# Fitting a helical minibinder to a tautomerase surface

A binding site that mixes oily and charged side chains asks for two things at once. The binder has to cover leucines and aromatic rings without stranding the neighboring glutamates, lysines and arginines away from water or a partner. That is the problem posed by our target, a tautomerase cis-CaaD-like domain-containing protein from Gammaproteobacteria.

Target sequence: MPTYIVYHAENAFTAAEKKSLAKNIINAHTSVTGAQRLFGQVMFRELKSEDWYLAGEEIDRPFVFLFAYVRAGRDVESKHELIRELNKVLVEAASVVPERAWVSLSEIPAENLMEYGQILPNPGHESEWLAGLPQAIKEAIFANSGEVIN

The starting minibinder has 94 residues: NKIQELLKQLKQNEGDPIKQVEIIGQLMEELQKAKKEKKKEPGAEENAAEIKSIENEKKSLSKKRLAIFKGATDDQKPIVRDIILLTLFRMSSW

Every structure here is modelled, and every effect comes from a computed assessment of the interface rather than a measurement. At the start, most of the contact runs through the binder's helix 4, with additions from helices 2 and 3. Each step makes one substitution in the current lead, the best design up to that point.

## Helices 3 and 4

The first step, I84P, is predicted to weaken binding greatly. The binder's I84 lies in helix 4 against the target's F142, and with proline there the model finds no reliable way to place the binder. Proline lacks the backbone NH that a helix uses for hydrogen bonding, so it probably distorts the main binding helix as well as removing a nonpolar contact. The starting design remains the current lead.

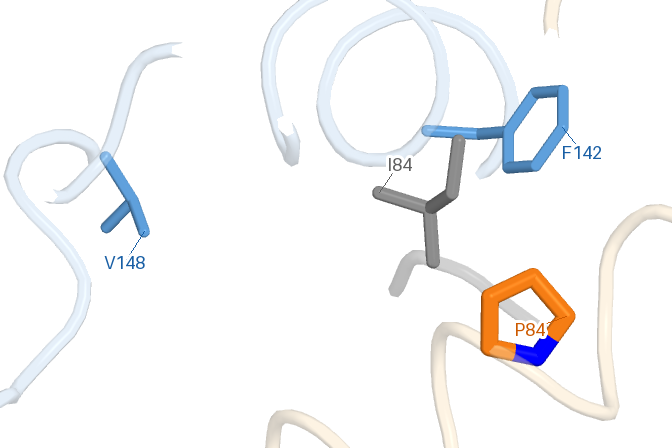
I84P near the target's F142 and V148, with the old side chain in gray, the new one in orange and target residues in blue. The close-ups each come from a single predicted structure, whose polar contacts are dashed; some don't hold up in repeat predictions, and the text doesn't count them.

R65Q, in helix 3, is predicted to be neutral. The arginine only grazes the target's Q36 and I149, and the glutamine makes no consistent contact at all. There seems to be little to lose here in this design, and R65 stays.

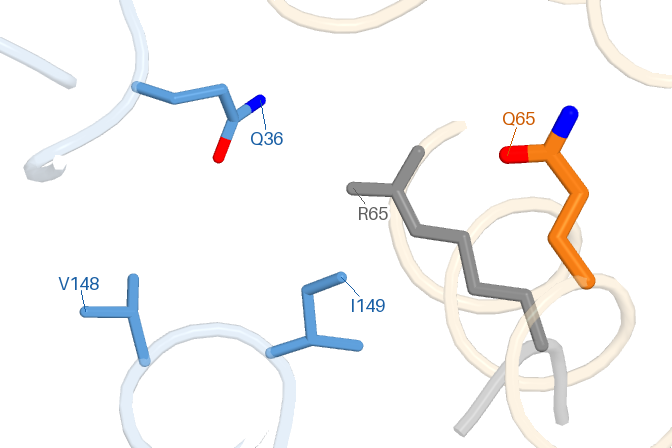
R65Q with the target's Q36, V148 and I149.

With L88M, back in helix 4, the modelled interface improves. Leucine touches the target's Q36 and V148, whereas methionine keeps Q36 and exchanges V148 for L38 and S145. An unbranched, flexible chain may follow this partly polar surface more closely. The binder's L85 also picks up the target's I141, and its S92 gains a backbone hydrogen bond to the target's R74. M88 joins the current lead.

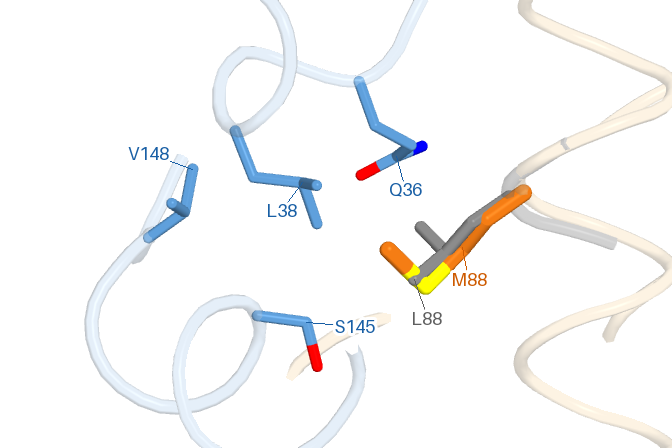
L88M with the target's Q36, L38, S145 and V148.

## The binder's C-terminal end

W94F leaves predicted binding essentially unchanged and is not kept. This last residue sits just beyond helix 4 and hydrogen-bonds to the target's R74 through its backbone, which phenylalanine does as readily as tryptophan.

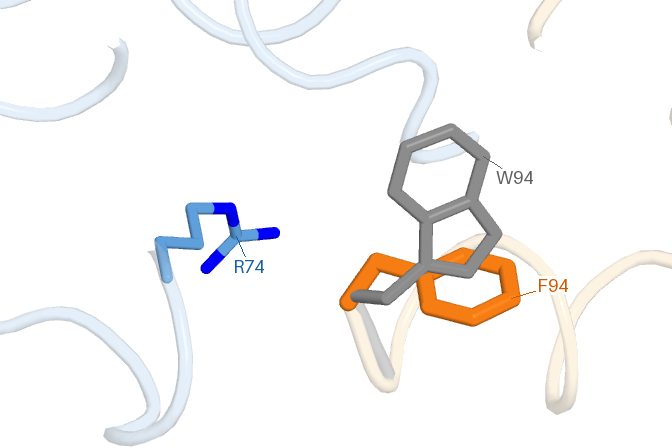
W94F beside the target's R74.

W94Q comes out ahead in the prediction. The backbone bond to the target's R74 persists, and a salt bridge from the binder's K36 to the target's D75 disappears, so the contacts do not explain the gain. One possibility is that a polar side chain suits this chain end better than either aromatic ring, since neither has a target surface to cover. Q94 is carried forward.

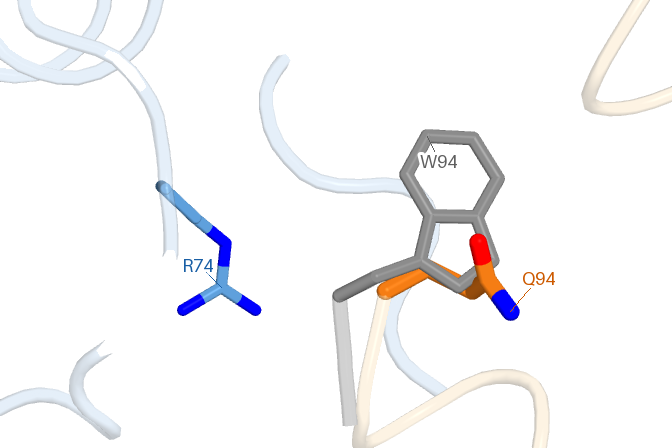
W94Q beside the target's R74.

F89Y, in helix 4, is predicted to strengthen binding by a large margin. The phenylalanine contacts the target's F39, E126, W129, L130 and I141. Tyrosine retains E126, W129 and I141, gives up F39 and L130, and meets L38. Elsewhere, the binder's L66 comes against the target's F142, and its M91 against the target's Q36.

The added hydroxyl may suit a pocket that has charge at its edge, but no hydrogen bond from it appears, so a better seating of the whole binder is just as plausible. The current lead now includes Y89.

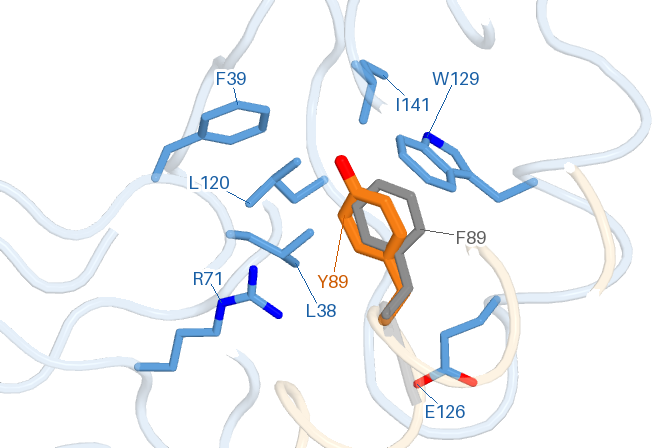
F89Y among the target's L38, F39, R71, L120, E126, W129 and I141.

One turn along the helix, S92Q is computed to make little difference. Like serine, glutamine hydrogen-bonds to the backbone of the target's Q36, and it also touches L38 and bonds through its own backbone to R74. Meanwhile, the binder's Q32 and L66 lose touch with the target's G34 and F142, respectively. The gains and losses may cancel, and serine is retained.

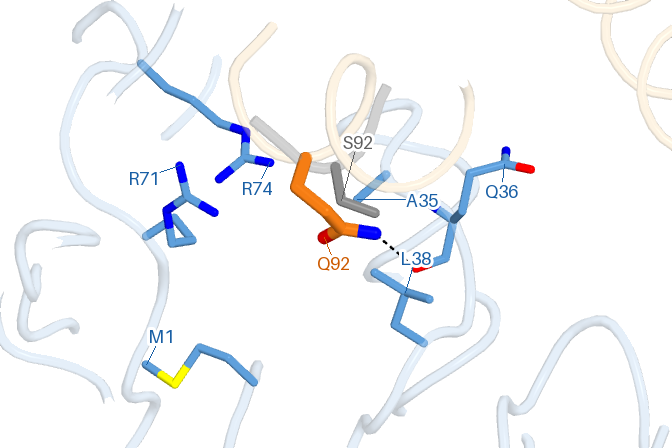
S92Q with the target's M1, A35, Q36, L38, R71 and R74.

## Helix 3 and the target's F142

F69L is predicted to be strongly deleterious and is dropped. Both side chains touch the target's F142, but leucine is smaller and cannot offer a flat aromatic face, which may be what this spot needs. Although a few contacts form elsewhere, hydrogen bonds vanish between the binder's S62 and the target's E147, and between the binder's R81 and the target's Q135. That suggests the ring also helps position its surroundings.

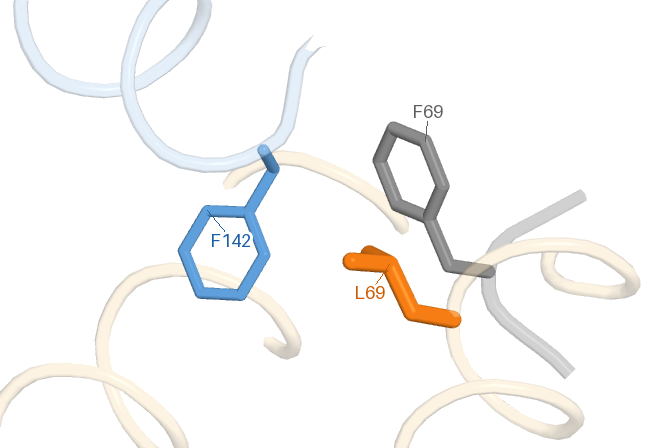
F69L next to the target's F142.

The modelled interface deteriorates with L66M. The binder's leucine rests against the target's F142 and V148, and methionine keeps both while extending to E147. Further away, the binder's S92 loses its bond to the backbone of the target's Q36. The more compact, less flexible leucine may simply fit this patch better, and it stays. Swapping leucine for methionine is evidently no general recipe.

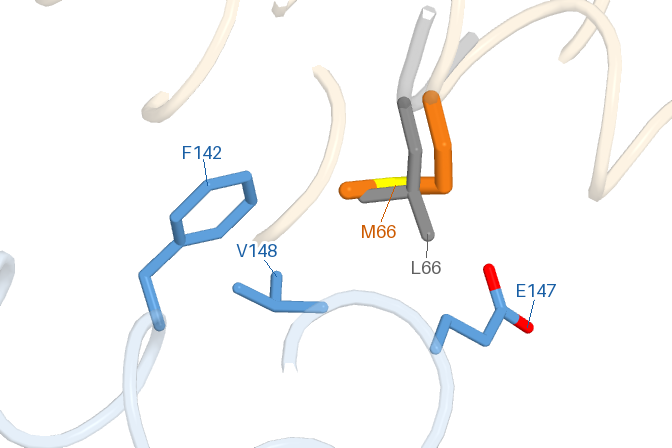
L66M with the target's F142, E147 and V148.

## Polar positions on helices 4 and 2

S92Y comes out far behind in the prediction. The serine's hydrogen bond to the backbone of the target's Q36 is gone. Tyrosine instead reaches the target's M1, F39, R71, E115 and L120, hydrogen-bonding to E115 and the M1 backbone.

That looks like a rich set of contacts, but the binder's L66, M88 and Y89 lose their respective holds on the target's F142, E147 and L38. Since glutamine is tolerated here, the likely trouble is a rigid, bulky ring that shifts the binder and cannot keep the Q36 bond. S92 remains.

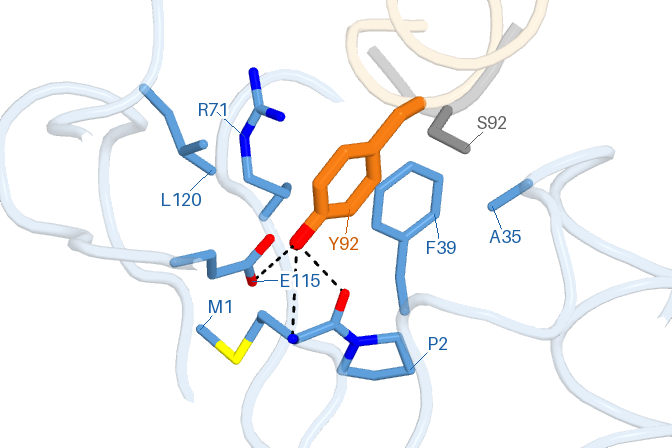
S92Y with the target's M1, P2, A35, F39, R71, E115 and L120.

K39F, in helix 2, is computed to be unfavorable. The binder's lysine lies along the target's E81 and forms a salt bridge with it. Phenylalanine preserves the touch but offers the carboxylate no opposite charge, which probably accounts for the decline. The contact between the binder's L66 and the target's F142 also lapses. The current lead keeps its lysine.

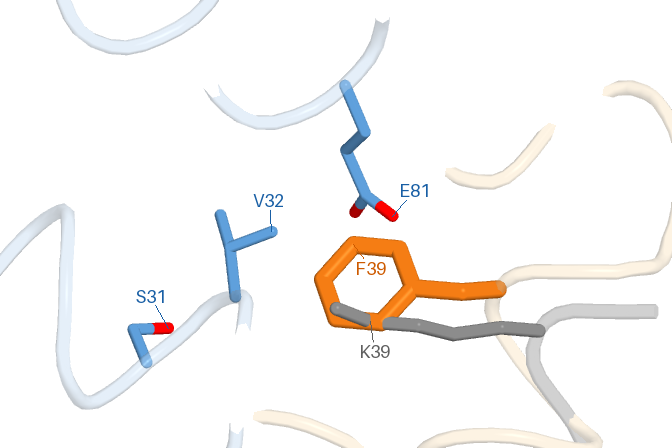
K39F with the target's S31, V32 and E81.

## Around the target's Q36

M88N is predicted to weaken binding sharply. In the current lead, this methionine spans the target's Q36, L38 and E147. Asparagine still touches Q36 and hydrogen-bonds to E147, but no longer reaches L38. The binder's R65, M91 and S92 all lose their interactions with the target's Q36 too. Taken with the leucine result, this suggests that position 88 needs nonpolar reach, for which a new hydrogen bond is a poor replacement. M88 stays.

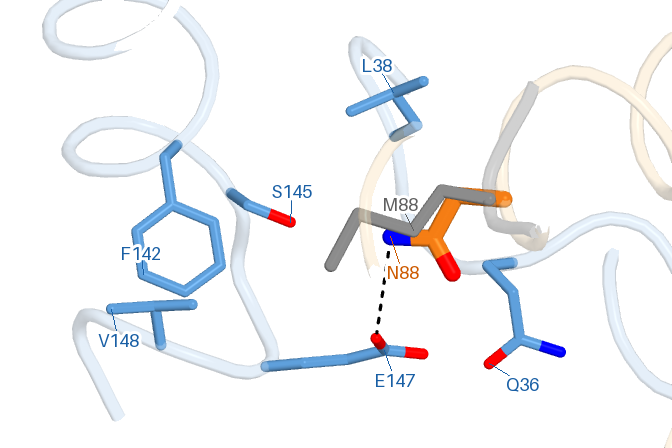
M88N with the target's Q36, L38, F142, S145, E147 and V148.

With M91N, the modelled interface deteriorates substantially. The helix 4 methionine leans on the target's Q36, while the shorter asparagine merely brushes T33, G34 and A35. The binder's R65 also loses its hydrogen bond to the target's Q36, and its Y89 parts from the target's I141. Methionine may be covering the hydrocarbon portion of Q36, and asparagine is less inclined to form a helix besides. The substitution is discarded.

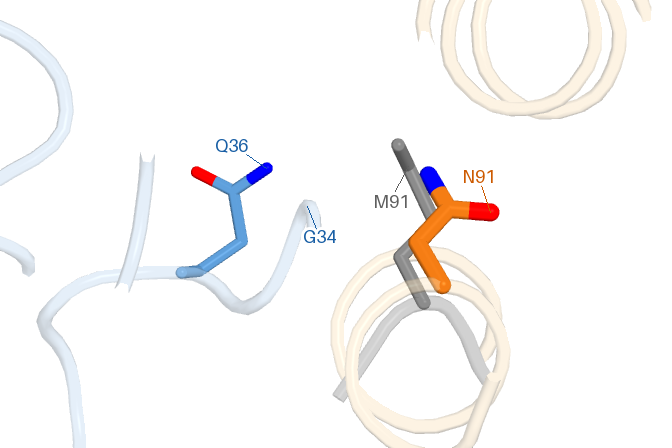
M91N near the target's G34 and Q36.

## Facing the target's F142 and E126

F69Y, in helix 3, is predicted to be beneficial. Tyrosine contacts the target's F142 just as phenylalanine does, and the only other change is that the binder's Q32 leaves the target's G34. The contacts therefore offer no clear reason for the gain. Keeping the ring fits the lesson from leucine, and the hydroxyl may be comfortable near this polar rim, though no bond from it is seen. Y69 enters the current lead.

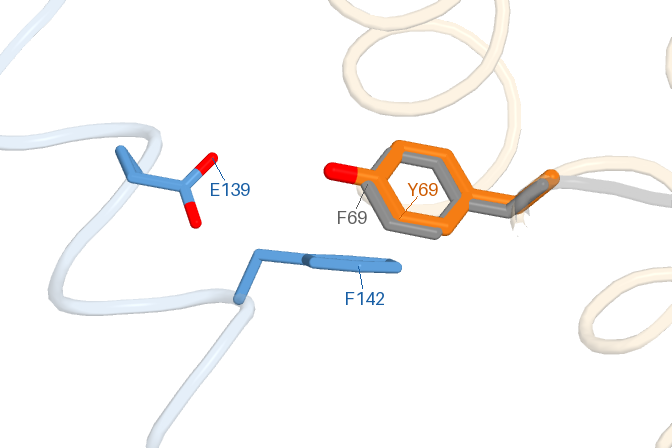
F69Y with the target's E139 and F142.

R90G is computed to be highly unfavorable. The arginine in helix 4 lies against the target's E126, which glycine scarcely reaches. Contacts also lapse between the binder's R65, L66 and Y89 and the target's Q36, F142 and I141, respectively. Glycine removes a long side chain and a positive charge beside an acid, and it tends to loosen helices. This step cannot separate those causes, and R90 is retained.

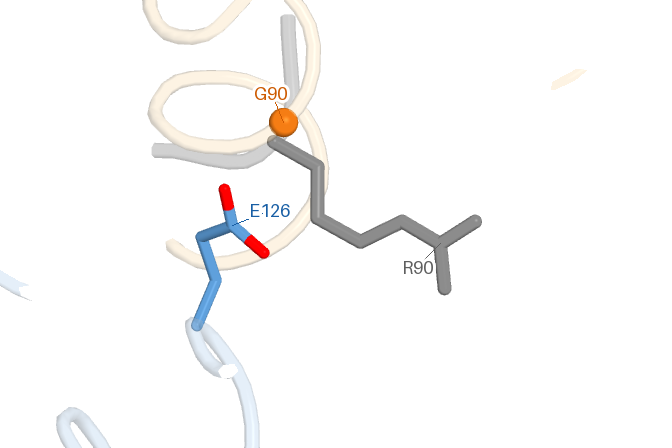
R90G beside the target's E126.

## What this target wants

The best design overall carries F69Y/L88M/F89Y/W94Q. It comes out far ahead of the start in the prediction, and its interface is modelled with confidence.

Final sequence: NKIQELLKQLKQNEGDPIKQVEIIGQLMEELQKAKKEKKKEPGAEENAAEIKSIENEKKSLSKKRLAIYKGATDDQKPIVRDIILLTMYRMSSQ

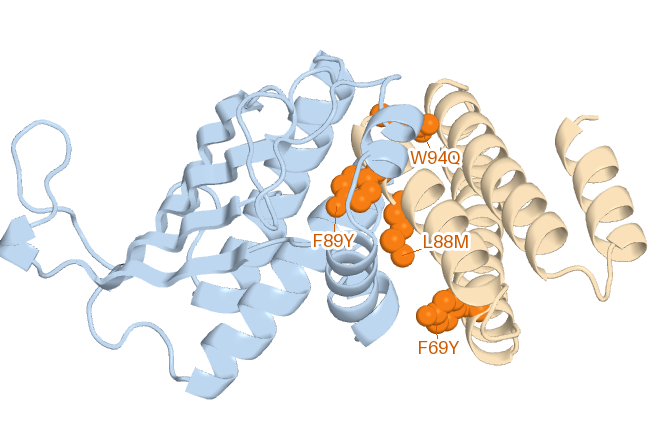
The whole final complex, with the target in pale blue, the binder in pale orange and the side chains that differ from the start as orange spheres.

The predictions favor an unbroken helix 4 with tyrosine at binder position 89, set among the target's L38, E126, W129 and I141. Beside it, they favor the long, nonpolar methionines at 88 and 91 against the target's Q36. The target's F142 is the other focus, surrounded by the binder's L66, I84, L85 and an aromatic ring at 69, preferably tyrosine.

Around this core, the predictions favor lysine at binder position 39 opposite the target's E81, arginine at 90 beside the target's E126, and glutamine over an aromatic residue at 94. Position 92 takes serine or glutamine, either of which can bond to the target's Q36 backbone. The binder's R81 and D82 form salt bridges with the target's E139 and K138, although no step tests them.

The changes to avoid, by these predictions, are proline at binder position 84, glycine at 90, asparagine at 88 or 91, and methionine at 66. So are losing the ring at 69 and adding one at 39 or 92. Extra contacts at one position are no guarantee of a better modelled interface, so it pays to check what the rest of the binder gives up to make them.